Reading substitutions in a minibinder for an adenosylcobalamin biosynthesis protein

The target, bifunctional adenosylcobalamin biosynthesis protein: MISRDLTFVLGGARSGKSVHAEHLANDSALPVTYIATARVADDAEFSARIAHHRERRPAHWALHEADVDLAGAVTQIDAPGHCILIDCLTLWLANLLCPPDGDGLPVDHYHTHFAAFEAALINARGKIIVVSNEIGLGVVPLGAETRLYVDELGRLNQRIAALSTQVTMMVAGLPLALKTAGGA

The starting binder, 90 residues long: GSEEFDKMAAFFRRFGFRLIAFEEDGRTKYRLETEFGELVVLNDEGEIEEFNQEEMDRLYERNKENGDDIFNIFVPFVRILRAFIRRLRR

Folding the sequences together gives this model.
């Protein structure tokens, strides 16, 4: 089976990656579920202040809010003829490595969440679009928290890109194809 | 500031965020800002004490016009800062 429909959209800040991914989802002409990775109950004041900015998505798209169990969200929603848009891995990783509650430690066994998400993507039957950020380019020496975050995001981006049938890097609003489905 | 703080501040600066540690009433607090103004202040427990809604709205709209969601960067950076603060207390 080589019909996996997984697109990975990557870019830096102000690259146009979210709009591009939304266009891909719209152009699919499929029912779309947007998986938001913001944690709704993180910090009631902080969460409330950023929540009203999430109205950008088309009103007819379903919304599913995921925290750390992104794999479960994908498995529950995925179906032939359905499109999932995940925006973004950057925020999901922050939920795992820098949870808002606790001692400043990552979630226990956070690598199992990576493995579960990857497995959900491998087993998917519908269309999935995943958005992430490139933040490792030109990075100076880091402290412990930033090093862990940047290193793990880089590894995650590599693994998702390897699973993807299409990979697009957004540069100045322009899509640069890094991987296309047309290979032999 | 510690060497680790300076490294984190340098990393945040590359993305347009200025991170400042300061003393108030004998407690260390942390302000995250842009060239246009203050965004948030966290206390020495990692809790948000101040949040500049007007500046956050402006930052959001500016990035929306560029086809991005700034919270995909800003929220992780706040989370990283909070984790750093809480490690200092452990």

The site on the target includes a loop around R14, a stretch from D42 to R56, a helix bearing T90, L91 and A94, and the segment from I135 to V150. The binder meets it mainly with helices 1 and 3.

All structures and changes in binding here come from computation, not measurement. Each variant is compared with the baseline, the best design so far, and its substitutions carry forward only if it becomes the new baseline.

Q: Does binding go down after M56->F and F71->R?

A: No, it is predicted to stay level. Binder F56 gains contact with target I50. Binder R71 keeps the old ring's contact with I50, hydrogen-bonds to its backbone and pairs with target E55, but no longer rests on target H53. Gains and losses may cancel.

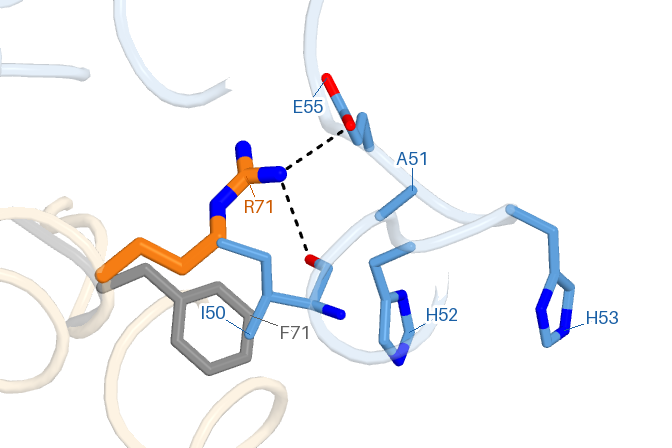
F71->R beside target I50, H53 and E55, with the old side chain gray, the new one orange and target residues blue. Throughout, dashed lines are the polar contacts of just the one model drawn; the text follows the consensus of the predictions, so the two can differ.

Q: Do F11->R, D68->V and F74->H improve on the baseline?

A: No, predicted binding declines sharply, and the complex cannot be placed reliably. In the baseline, binder F11 lies against target L142, T146 and V150, and binder F74 against target F46. Binder D68 hydrogen-bonds to the target backbone from R14 to K17 and pairs with K17, which a valine side chain cannot do. Any of these mismatches could be responsible.

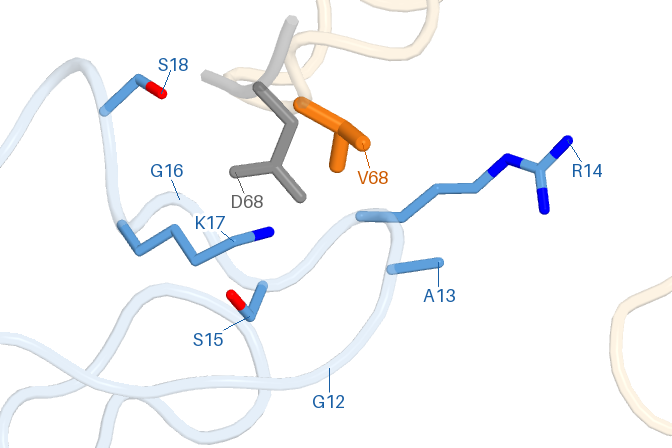
D68->V, laid onto the earlier design's pose, beside target R14 to K17.

Q: What is the consequence of P76->M, A83->S and R87->A?

A: Reduced binding is predicted. Binder P76 nestles among target T90, L91, A94 and Y149, while methionine keeps only Y149. Binder S83 hydrogen-bonds to target E145, but A87 gives up the salt bridge there. Poorer packing and the lost charge pair may both matter.

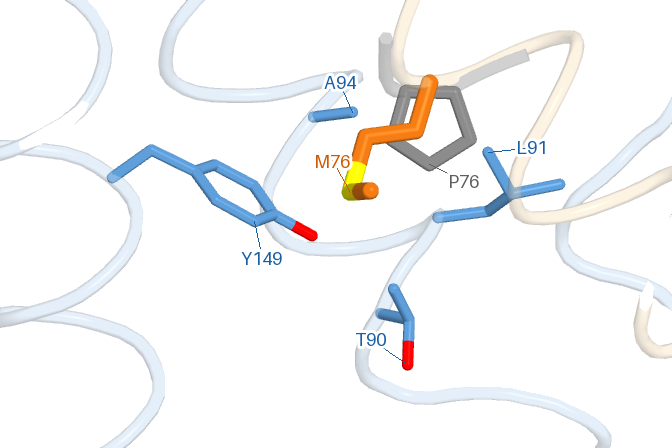
P76->M beside target T90, L91, A94 and Y149.

Q: What happens to binding with F51->Y and N72->Y?

A: It likely goes down. On binder strand 4, Y51 trades target F46 and R49 for E45. In helix 3, Y72 replaces a hydrogen bond to the target D87 side chain with bonds to its backbone and to target Y34. These new contacts apparently fail to repay the losses.

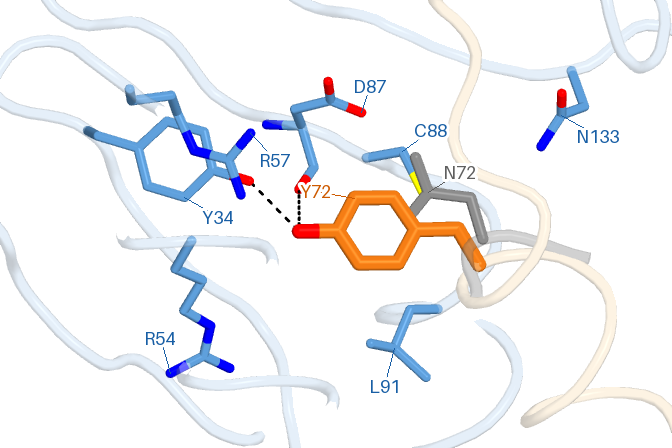
N72->Y among target Y34, D87, C88 and L91.

Q: Which way does affinity move with I48->V and F84->Y?

A: It is predicted to stay about where it is. The shorter V48, in a binder loop, still reaches target F46, while binder Y84 only grazes target E145, where phenylalanine made firmer contact. Both conservative changes seem tolerated.

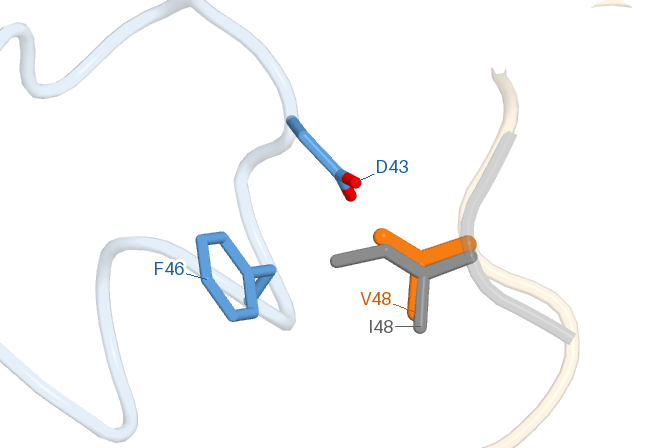
I48->V beside target D43 and F46.

Q: Would you expect F15->I and Q53->W to destabilise the complex?

A: Yes, it is likely destabilised. In binder helix 1, I15 loses the ring's contact with target I135. In helix 2, W53 spreads from target R49 onto E45 and F46, while binder F51 loses its backbone bond to R49. A bulkier side chain need not mean a better fit.

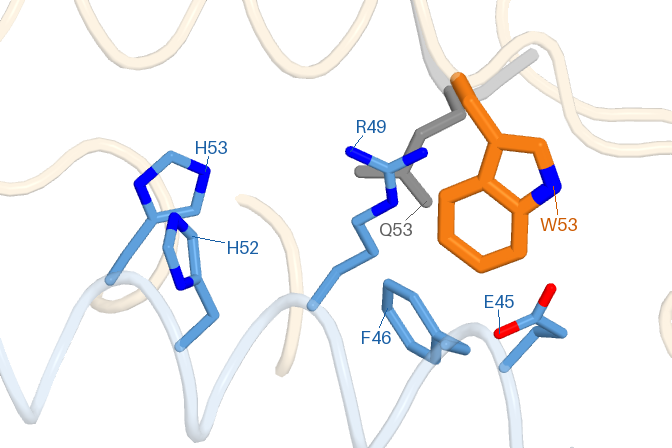
Q53->W beside target E45, F46 and R49.

Q: Is binding weaker after M8->Q, N66->S and D69->R?

A: No, the prediction stays level. Binder Q8 exchanges packing on target T146 for a hydrogen bond to E145, and binder S66 adds a backbone bond to target G16. Binder R69 loses the salt bridge to target R54 and nears the like-charged R56, but pairs with target E22 and D87. This mixed surface seems to accommodate either charge.

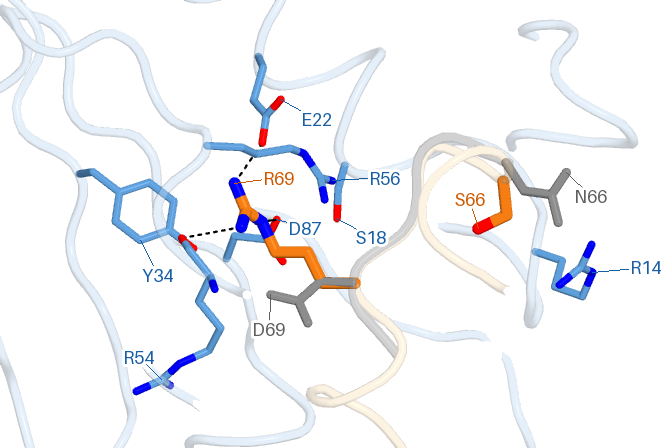
D69->R and N66->S near target R14, E22, R54, R56 and D87.

Q: Compared with the baseline, do I48->L and D69->A bind better?

A: No, computed binding declines steeply. Binder L48 still touches target F46, but A69 forfeits the salt bridge to target R54 and merely brushes S18. Since arginine is tolerated there, position 69 may need a polar partner more than a particular charge, although I48->L could contribute.

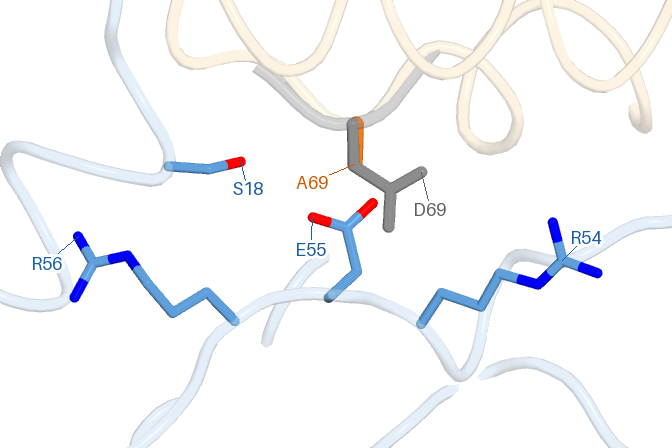
D69->A near target S18 and R54.

Q: How would you summarise the effect of E4->V, N63->E and F74->Y?

A: Binding is modelled as reduced. Binder V4 removes a repulsion with target E145, binder E63 pairs with target R14, and binder Y74 stays on target F46. These look harmless or helpful, so the local contacts do not explain the result. Elsewhere, binder R79 loses its salt bridge to target D42.

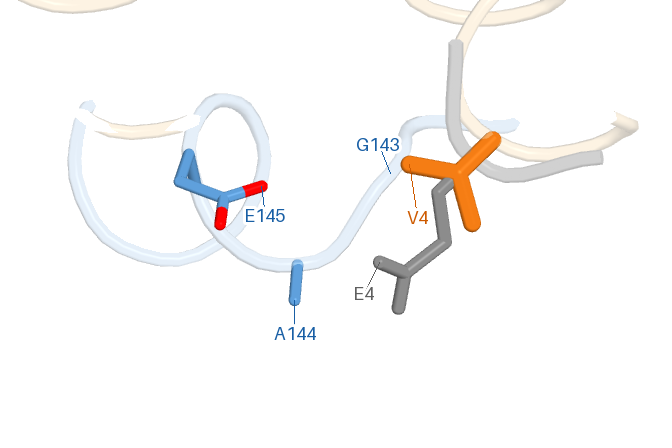
E4->V beside target G143, A144 and E145.

Q: What becomes of binding with P76->N, F84->Y and R90->A?

A: It likely falls a long way, and no dependable binding position emerges. Binder N76 would put an amide into the largely nonpolar hollow by target L91 and Y149. Binder A90 removes the arginine that reaches target D103 and L105. F84->Y is tolerated in an earlier variant, so suspicion falls on the other two.

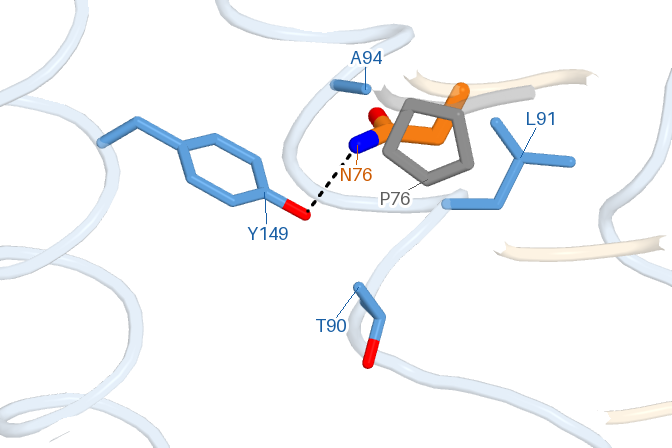
P76->N with target T90, L91, A94 and Y149.

Q: In which direction do M8->A and N72->L shift affinity?

A: Sharply downward, in the prediction. Binder A8 no longer reaches target T146. Binder L72 lies against target D87 and C88 but cannot hydrogen-bond to the aspartate as asparagine does. Covering a charge without a partner is plausibly costly, though neither substitution is tested alone.

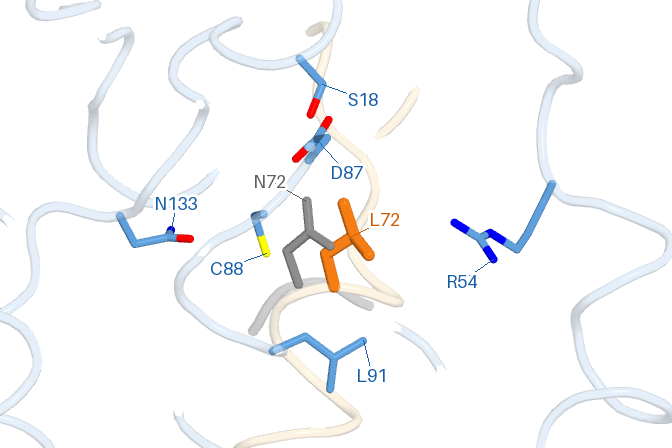
N72->L beside target D87 and C88.

Q: Should F71->R, V75->L and P76->V make the complex less stable?

A: No, it is likely stabilised. Binder L75 keeps target F46, I50 and L91 and extends to D42. Binder V76 lets go of target A94 but retains T90, L91 and Y149, and binder R71 hydrogen-bonds to target H53 and the I50 backbone. F71->R brings no gain alongside M56->F, so better nonpolar packing at 75 and 76 is a plausible cause. All three substitutions enter the new baseline.

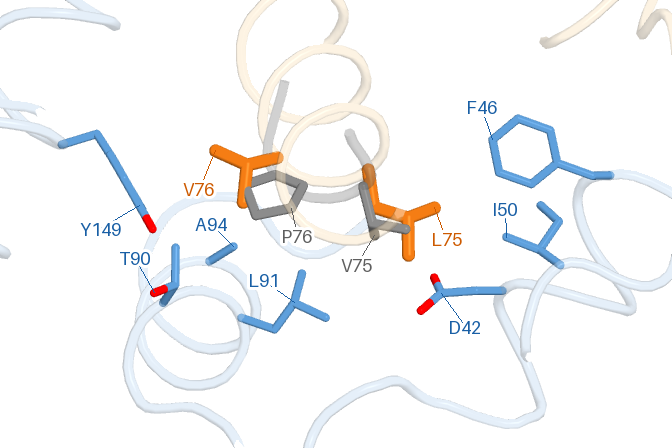
P76->V and V75->L against target F46, I50, T90, L91 and Y149.

Q: Does binding drop with E65->P, N66->D and I80->L?

A: No, it is expected to hold level. Binder P65 keeps the loop's contact with target V19, while D66 retains a hydrogen bond to the target G16 backbone but loses that to R14. Binder L80 adds target T146 to E145 and Y149. The small changes may offset each other.

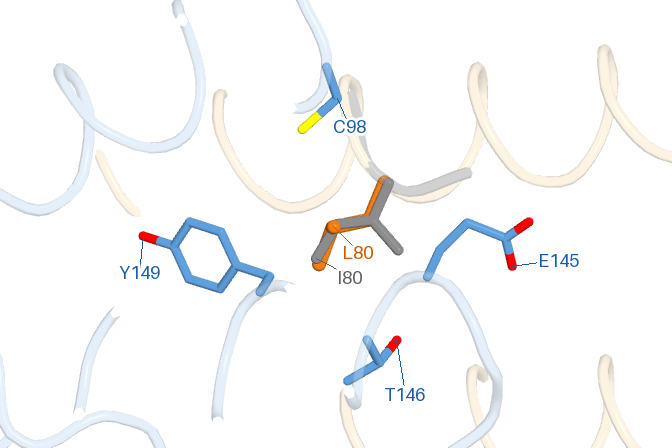
I80->L beside target E145, T146 and Y149.

Q: Do R14->L and F84->Y give better binding than the baseline?

A: No, predicted binding declines. Binder R14 rests on target V140, whereas leucine finds no lasting contact. Binder Y84 touches target E145 as phenylalanine does. Given the earlier tolerance of F84->Y, position 14 is the likelier cause.

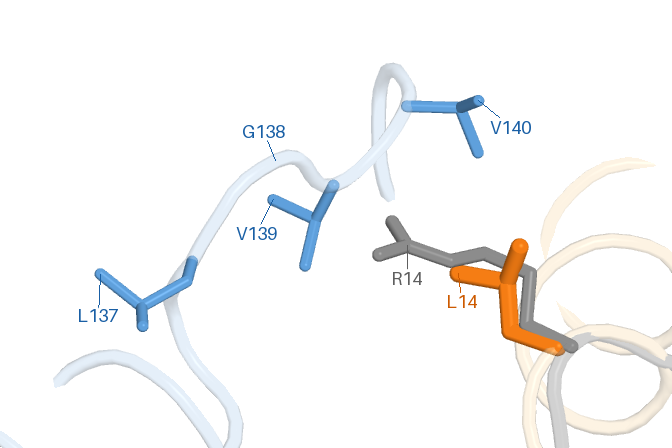
R14->L near target G138, V139 and V140.

Q: What is the net effect of L75->F, R79->K and R87->Y?

A: Greatly reduced binding is predicted, with no trustworthy arrangement of the complex. Binder F75 may crowd the space between target F46, I50 and L91. Binder K79 keeps its charge but may not bridge target D42 and N95 as arginine does, and binder Y87 cannot form the salt bridge to target E145. Their shares cannot be separated.

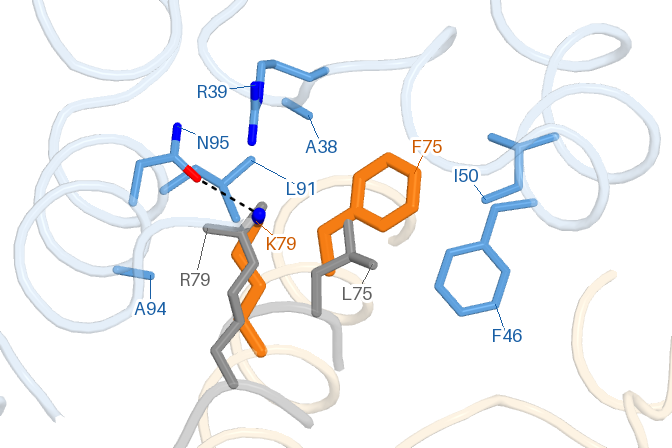
R79->K and L75->F near target F46, I50, L91 and N95.

Q: What happens to binding in the variant with R14->L and E61->A?

A: It likely goes down. Binder position 61 has no persistent target contact before or after, which points again to position 14. Here binder L14 does touch target V140, as arginine does, so nonpolar contact alone seems insufficient beside this loop.

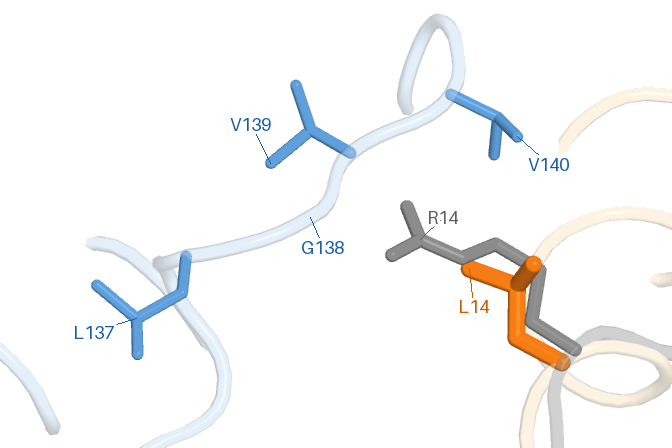
R14->L beside the target loop from L137 to V140.

Q: Where does affinity move with R14->Q and I80->L?

A: Upward, according to the prediction. Binder Q14 shifts from target V140 to G138 and V139, hydrogen-bonding to the V139 backbone. Binder L80 again adds target T146. Because I80->L appears earlier in a level variant, glutamine may matter more, but neither is isolated. Both enter the baseline.

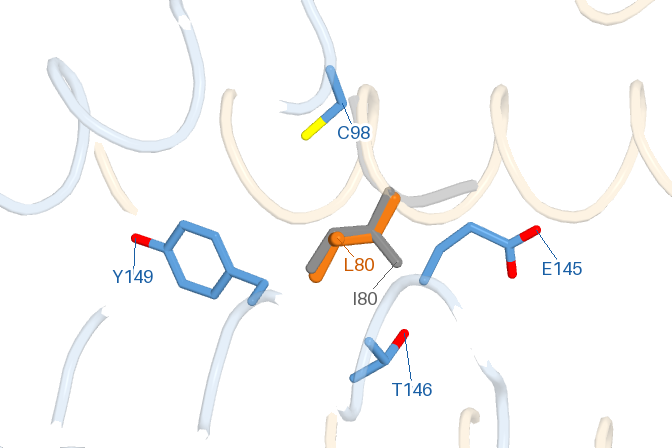
I80->L with target C98, E145, T146 and Y149.

The best design overall carries R14->Q, F71->R, V75->L, P76->V and I80->L. It is predicted to bind better than the start, and its interface is modelled with confidence.

Its sequence: GSEEFDKMAAFFRQFGFRLIAFEEDGRTKYRLETEFGELVVLNDEGEIEEFNQEEMDRLYERNKENGDDIRNIFLVFVRLLRAFIRRLRR

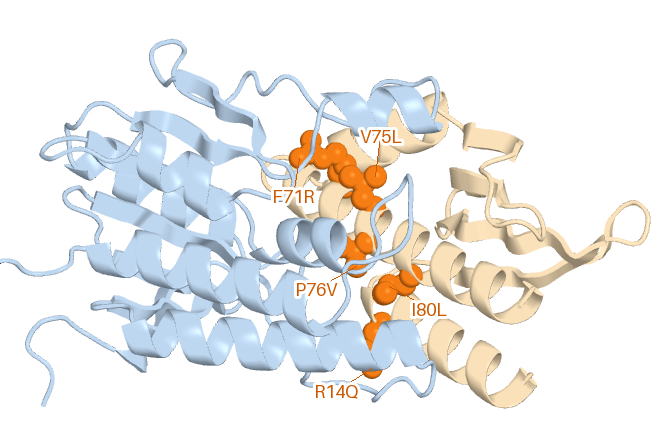
The final complex, target pale blue and binder pale orange, with side chains that differ from the start as orange spheres.

For this target, the predictions favor a nonpolar core on binder helix 3: leucine at 75 against target F46, I50 and L91, compact valine at 76 against T90, L91 and Y149, and leucine or isoleucine at 80. Binder F11, F15, F51 and F74 supply aromatic packing around it.

They also favor polar partners around that core: binder R79 for target D42 and N95, binder R87 for target E145, and glutamine at 14 for the target V139 backbone. Binder 68, 69 and 72 are best left polar, although their partners shift; in the final model D69 takes over from D68 at target K17.

The predictions argue against leucine at 14, methionine or asparagine at 76, phenylalanine at 75, and nonpolar replacements at 68, 69 or 72. These warnings are inferences, because every variant changes more than one position.